Variants of a minibinder against a Thiomicrospira iron-chelate-transporting ATPase

Target, the ATPase or possibly one domain of it: MVISVENFNLTLDGTAVLCEITVEIKAGELFVILGPNGAGKSSLLKVLAGEFEAYKSAVEFHGRPLSSYSPRELAQLRAVMPQAVHLDFPFLVEEVVSMAVLHANKAESQQRVAEALALFDVSHLAHRNYLTLSGGEQQRVQLARVVAQILHVAQQAKQSGGLPPLLLLDECTSSLDLAHQQQVFQVLRRMARDYGMSVIAVLHDLNLASQYADRALLLSEGKTYQQGQVHQVLTQQTIEAVYQTPVDIIDRPGAWPIIVPR

Starting binder, 79 residues: SSFLDELEKIAKGLPNKDIALFVLNKAKDIVKKDNSQEMMVYLVKEIHGFLMPEDQQKLVKDVKKIKDFDFEKFMKALQ

A model of the two together, with the target as the first chain:
């Protein structure tokens, strides 16, 4: 078990946002948080990220309350990509990614930046002004930055038995075309499976979840509607009940089910 | 300028200060050339955008104390 909450409640400004949430994320899994807008998906991700100081003691991370970690320990074991990343200063792409690895020596930083850029197919943009990039290119650069922060830790943990790191992503593919969405999730799944990294992603696209996720949590109005193995969560009944939209589930031998609006 | 001095002190006090200092050093000339509240908010917002949650929380708490900084405008810019 990497990170969990049990019977967790979140109240913001007097409003109940999350009610009786129990979730446990294991090492090496790609876990997705699903649900309609306003269901509490980003709020749950923020709770797990430790963004609400008053609630940190309720989050268990590697067997310890999140509140017991120093900020530097968390920076080494956890990377967070928020829903919107907006930069207005004209940094070079390589500078944006290098911010994740400033603690390393220069040669190591350059190597880790190059590796991260290559993972997300943005090496050719390294010397470009970040602001000149398309929204999709910017999104892939931000993914490179957050992965660069923890990839070295993930590799070391696999080699020496250290604690596997955690990656928290909020709508990380919203600006990407189909091909790049596939590439990003292929990278994330490989990182989870090859390095034992845990990935928690808030997603809107049910078909990306069906194809790539190991387990899912389906939220509705701040409560768990269902959770478990992704294809046990994403059924005609659960989707229609939560999204209030008729769907068909198309089973395919040897492949993931496809969810189609009807 | 006293704003940049205060912001540098705050950045040095962050648990993972290297990101904040990197952004500050790259972008502080903006405020030296144009010391409006708009440019000050812009600089702090850029620093904030790169920080991890723990450093973001401390940055927000500490910049609130800067006398000549429009904290309300900054918080609106974060929305």
């Amino acid at each position: 078990m990497v990170i969990s909450v049990e019977n967790f409640n979140l109240t913001l400004d007097g409003t109940a946002v999350l009610c009786e949430i129990t979730v446990e994320i294991k090492a090496g899994e790609l876990f997705v948080i699903l649900g309609p807008n306003g269901a509490g998906k980003s709020s749950l991700l923020k709770v797990l990220a430790g963004e609400f100081e008053a609630y940190k003691s309720a989050v268990e991370f590697h067997g310890r309350p999140l509140s017991s970690y120093s900020p530097r320990e968390l920076a080494q074991l956890r990377a967070v990509m928020p829903q919107a990343v907006h930069l207005d200063f004209p940094f070079l792409v390589e500078e944006v990614v290098s911010m994740a690895v400033l603690h390393a020596n220069k040669a190591e930083s350059q190597q880790r930046v190059a590796e991260a850029l290559a993972l997300f197919d943005v090496s050719h943009l390294a010397h470009r002004n970040y602001l000149t990039l398309s929204g999709g290119e910017q999104q892939r650069v931000q993914l490179a930055r957050v992965v660069a922060q923890i990839l070295h830790v993930a590799q070391q943990a696999k080699q020496s038995g250290g604690l596997p790191p955690l990656l928290l992503l909020d709508e990380c593919t919203s600006s990407l075309d189909l091909a790049h969405q596939q590439q990003v999730f292929q990278v994330l799944r490989r990182m989870a499976r090859d390095y034992g990294m845990s990935v928690i992603a808030v997603l809107h696209d049910l078909n990306l979840a069906s194809q790539y996720a190991d387990r899912a949590l389906l939220l509705s109005e701040g409560k768990t509607y269902q959770q478990g193995q992704v294809h046990q969560v994403l059924t005609q009944q659960t989707i229609e009940a939560v999204y209030q939209t008729p769907v068909d589930i198309i089973d395919r031998p040897g492949a993931w089910p496809i969810i189609v609006p009807r | 300028s006293s704003f940049l001095d205060e912001l540098e002190k705050i950045a040095k006090g962050l648990p993972n200060k290297d990101i904040a200092l990197f952004v500050l050093n790259k972008a502080k000339d903006i405020v030296k050339k144009d010391n409006s509240q708009e440019m000050m908010v812009y600089l702090v917002k850029e620093i904030h955008g790169f920080l991890m949650p723990e450093d973001q929380q401390k940055l927000v708490k500490d910049v609130k104390k800067i006398k000549d900084f429009d904290f309300e405008k900054f918080m609106k810019a974060l929305q």

The site centred on a hydrophobic patch of the target, made up of L87, F89, F91, M99 and L102 and bordered by the acidic D88 and E95. The binder's second and third helices lay against this patch. A more polar part of the target, including E51, K56, P71, R72 and R78, met the binder's loops and the beginning of its fourth helix. All structures and binding changes described here were predicted computationally, and none was observed in an experiment. Each variant was built on the running best and compared with it.

With M52→D, the binder showed rough parity in predicted affinity with the starting design. The methionine, in the loop before helix 4, had rested against target A75 and Q149. Aspartate gave up that packing and hydrogen-bonded to Q149 instead, which may have been an even trade. The starting design remained the running best.

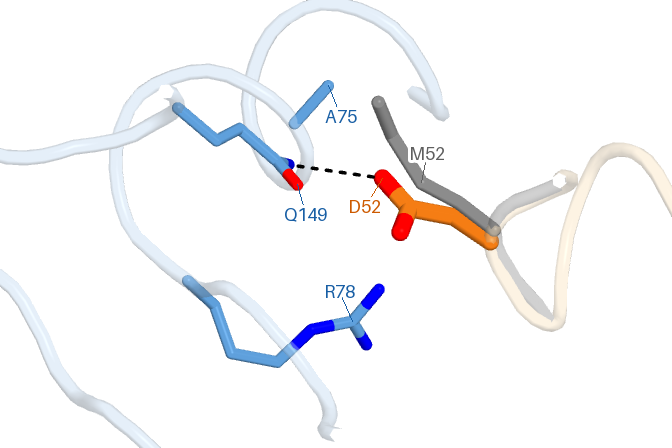
Binder M52→D beside target A75, R78 and Q149, with the old side chain in gray, the new one in orange and target residues in blue. Each close-up shows one of several predicted models, with close polar atoms joined by dashes; the description keeps to bonds found in a majority of the models.

The replacement K26→W was classed as strongly affinity-reducing in the prediction. From helix 2, the lysine had laid its aliphatic stem against target F89 and F91 while its charged tip formed a salt bridge with target E95. The tryptophan variant could not be placed reliably on the target, so its contacts were unknown. Lost charge and added bulk were both plausible causes, and the lysine stayed.

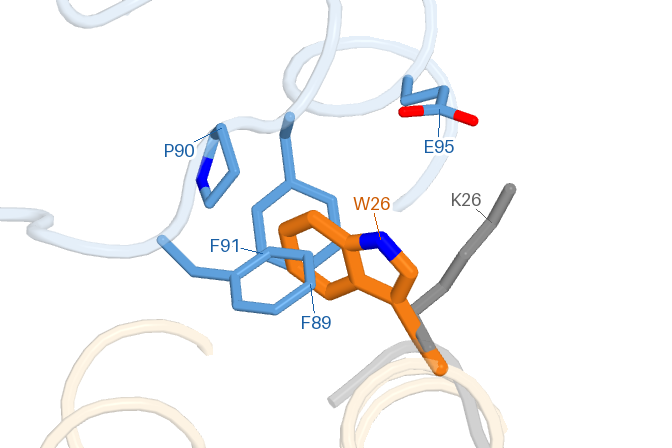
Binder K26→W, overlaid on the earlier design's pose, with target F89, P90, F91 and E95.

According to the structural model, N16→Y decreased binding to the target. This loop asparagine had hydrogen-bonded to the backbone of target P71 and leaned on target R72. No dependable arrangement emerged with tyrosine, but a long aromatic side chain would be unlikely to reproduce a short amide's bond to the backbone. The variant was set aside.

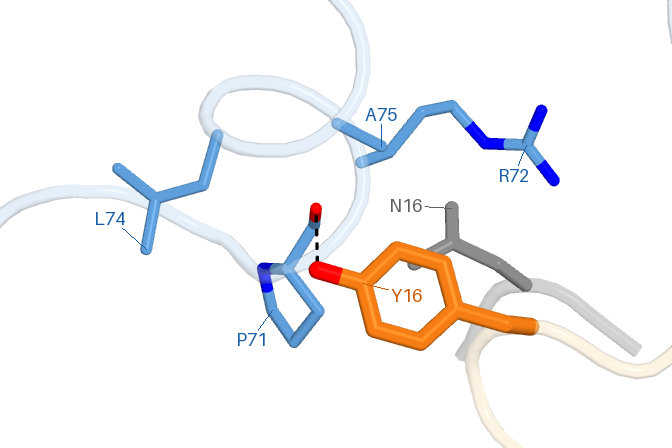
Binder N16→Y with target P71, R72, L74 and A75.

For binding to the target, D18→E was computed to be favorable. The aspartate in helix 2 had touched target L102. Glutamate kept that contact and added a salt bridge to target R72, which also gained a hydrogen bond from binder N16. The extra methylene probably brought the same negative charge within reach of the arginine. This variant became the running best.

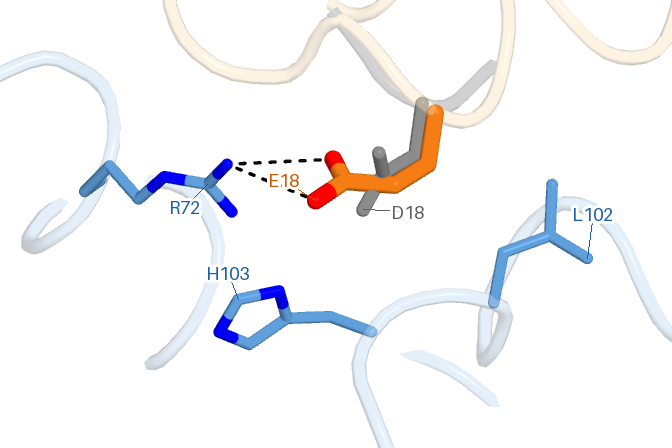
Binder D18→E with target R72, L102 and H103.

The binder with V23→W was a far weaker predicted hit than the running best. The valine in helix 2 had nestled against target F91 and M99, whereas the tryptophan variant had no well-defined position on the target. Both residues are hydrophobic, so the likely problem was too large a side chain for a closely packed spot. Valine was retained.

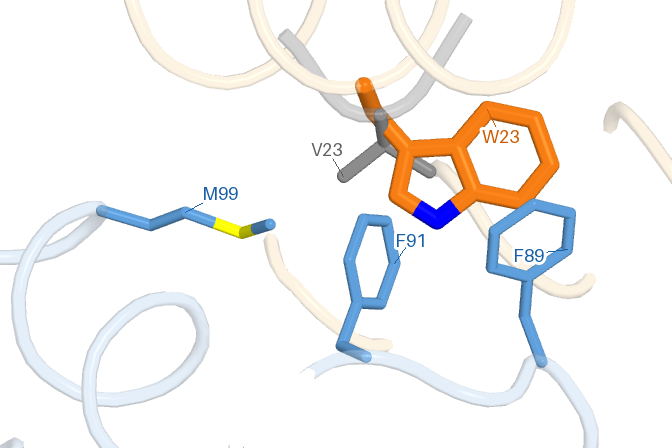
Binder V23→W with target F89, F91 and M99.

The K26→S + P53→A variant was expected to bind much less strongly than the running best. Serine lacked the length and charge that the lysine had offered target F89, F91 and E95, and alanine replaced a helix 4 proline that had lain against target E51 and V80. The resulting complex was too uncertain to interpret. The outcome was consistent with a need for lysine at binder position 26, but the two replacements could not be judged separately. Neither was kept.

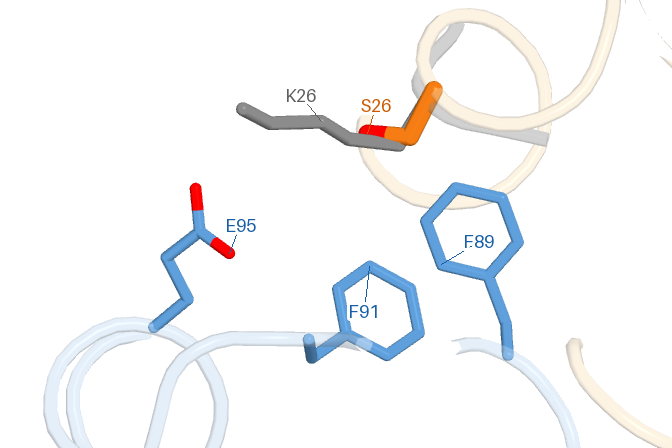
Binder K26→S, overlaid on the earlier design's pose, with target F89, F91 and E95.

After N35→P + V60→L, modelled affinity was about level with the running best. Binder position 35 lay in a loop and position 60 in helix 4, and neither made lasting contact with the target before or after the change. That probably accounted for the lack of effect, and the pair was not carried forward.

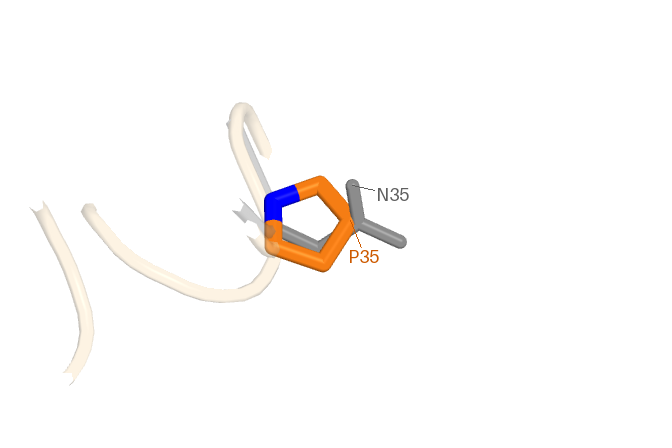
Binder N35→P, with no target residue near enough to be drawn.

The prediction marked E54→D as affinity-reducing. In the running best, this helix 4 glutamate lay against target P71 and L74 and formed a salt bridge with target R78. Aspartate still touched P71 and paired with target K56, but it lost L74 and R78 and sat near the negative charge of target E53. Shortening the side chain apparently left the carboxylate in less suitable surroundings, so glutamate stayed.

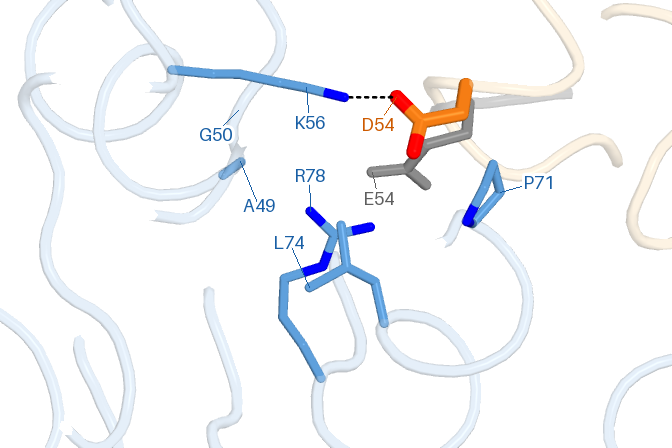
Binder E54→D with target K56, P71, L74 and R78 among the residues drawn.

In the structural model, E46→D greatly increased binding to the target. At this helix 3 position, both acids contacted target L87, D88 and F89, hydrogen-bonded to the backbone of D88 and F89, and sat near the like charge of D88. The differences lay elsewhere. Binder I30 gained contact with target P90, and binder V31 and M39 with target F89, while binder Y42 lost its hydrogen bonds to the target backbone and binder M52 left target A75. A shorter anchor may have drawn the target loop closer, although the contacts did not fully explain so large a gain. The variant, carrying E18 and D46, became the running best.

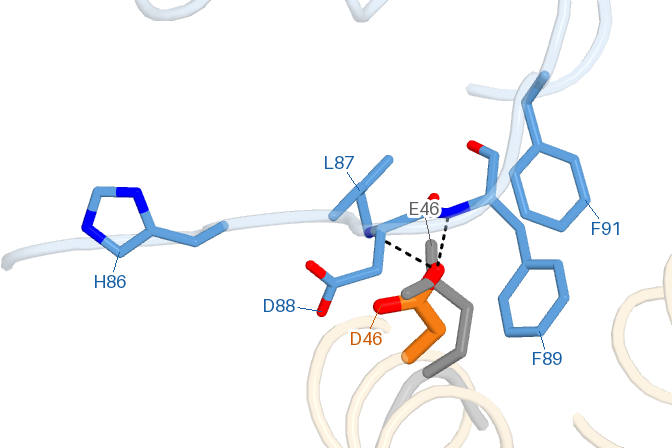
Binder E46→D with target H86, L87, D88, F89 and F91.

Against this target, I19→G + F50→Y was predicted to be highly unfavorable. The isoleucine in helix 2 had packed against target M99, which glycine only grazed. In helix 3, tyrosine kept the phenylalanine's contacts with target L87, V96, M99 and R145 and added F91. Binder E18 and F22 both lost target L102, although binder M52 picked it up. Glycine could have loosened the helix and left a gap, or the tyrosine hydroxyl could have been costly to bury. Neither replacement was tested alone, and both were dropped.

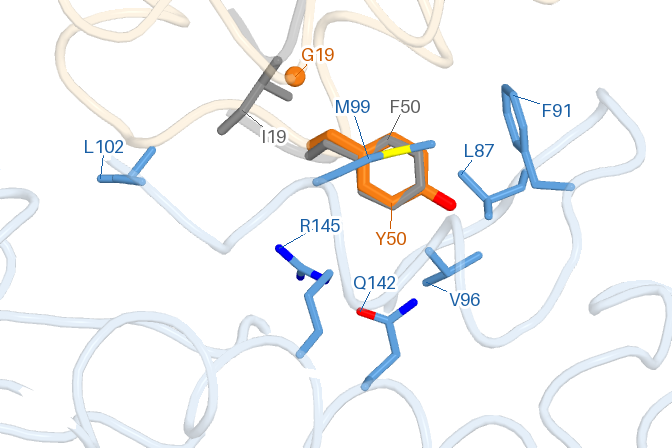
Binder I19→G + F50→Y with target residues including L87, F91, V96, M99, L102 and R145.

The binder with E18→L was modelled as a weaker hit than the running best. Leucine could not form the salt bridge to target R72 and only brushed target L102 and H103. Binder N16 also lost its hydrogen bond to the backbone of target P71 and its packing against R72. Together with the earlier aspartate, this suggested that the position needed both negative charge and reach. Glutamate was retained.

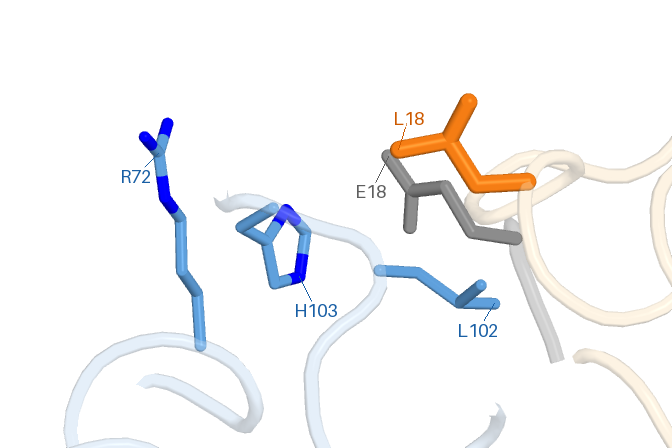
Binder E18→L with target R72, L102 and H103.

The A27→W + Y42→K variant was computed to bind more strongly than the running best. In helix 2, alanine had touched only target F89, while tryptophan spread over D88 as well. In helix 3, lysine kept the tyrosine's contact with target D88 but not with F89. Among smaller shifts, binder K26 regained target F89 and binder V31 lost it. Broader coverage of the target loop and a positive charge near D88 could each have helped, but their shares were unknown. Both replacements entered the running best.

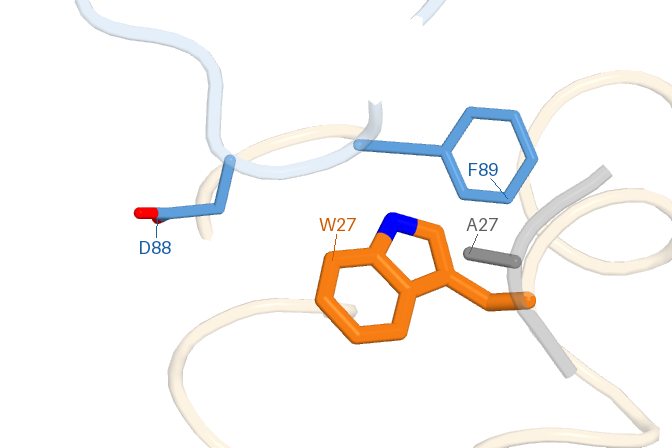
Binder A27→W with target D88 and F89.

Following Q57→H, expected affinity roughly matched that of the running best. Glutamine and histidine each hydrogen-bonded from helix 4 to the backbone of target E51, so either polar side chain seemed able to do the job. The running best kept its glutamine.

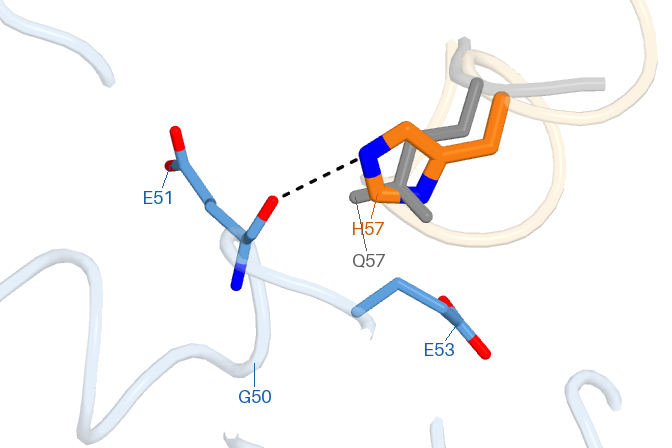
Binder Q57→H with target G50, E51 and E53.

The replacement W27→N came out of the calculation as affinity-reducing. Asparagine still touched target F89 but no longer covered D88. Binder K26 shifted its packing from target F89 to E95, while binder V31 and M39 came into contact with F89. Because binder K42 was present in both designs, the comparison suggested that the broad tryptophan ring made a contribution of its own. Tryptophan stayed.

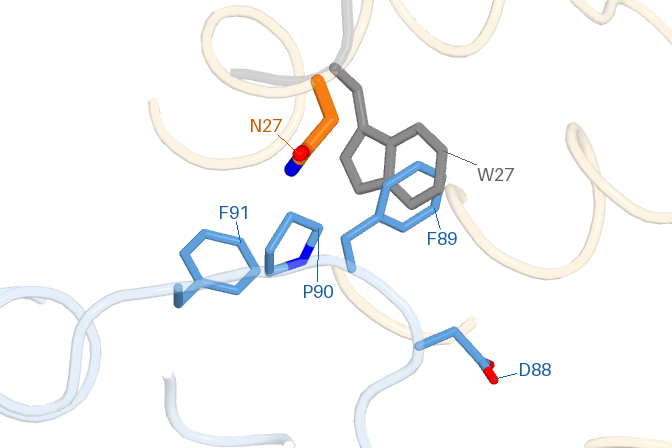
Binder W27→N with target D88, F89, P90 and F91.

The structural model indicated that M52→K decreased binding to the target. The methionine's contact with target A75 disappeared, and the lysine placed a positive charge near target R78. Binder P53 also lost target V80, and binder E54 lost target P71 and L74. Since aspartate had been tolerated here in the starting design, charge repulsion seemed a likelier cause than the loss of methionine itself. The replacement was not kept.

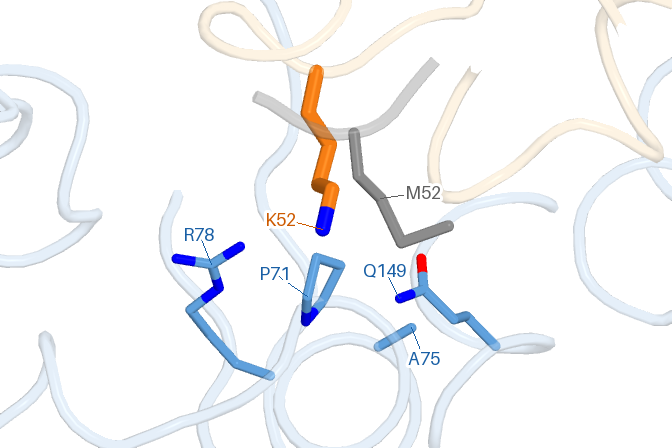
Binder M52→K with target P71, A75, R78 and Q149.

The best design overall carried D18→E + A27→W + Y42→K + E46→D. Its predicted binding was far better than that of the starting design, and its interface was modelled with confidence.

Final binder: SSFLDELEKIAKGLPNKEIALFVLNKWKDIVKKDNSQEMMVKLVKDIHGFLMPEDQQKLVKDVKKIKDFDFEKFMKALQ

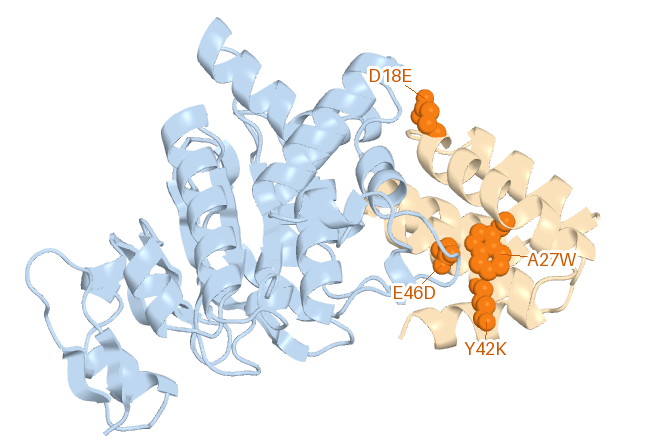
The whole final complex, with the target in pale blue, the binder in pale orange and the side chains changed by D18→E + A27→W + Y42→K + E46→D as orange spheres.

Taken together, the predictions favored a closely fitted hydrophobic centre, with binder I19, F22, V23 and F50 covering the target surface around F91 and M99. At the target's D88–F89 loop, they favored a short acid at binder position 46 to hydrogen-bond with the backbone and a broad aromatic ring at 27. Binder K42 and K45 lay beside target D88, though neither was tested alone. Lysine at binder position 26 suited its surroundings by combining packing against target F89 and F91 with a salt bridge to E95. Toward the polar side, the predictions preferred glutamate over aspartate at binder positions 18 and 54, where it reached target R72 and R78 respectively, and asparagine over tyrosine at 16. Either glutamine or histidine served at 57.

The changes to avoid in the binder, on the same predicted evidence, were tryptophan at 23 or 26, leucine in place of the acid at 18, asparagine in place of the ring at 27, a positive charge at 52, and the pairs K26→S + P53→A and I19→G + F50→Y. Side-chain length mattered even when charge stayed the same: the longer acid was favored for reaching the target's arginines, and the shorter one for holding its loop backbone.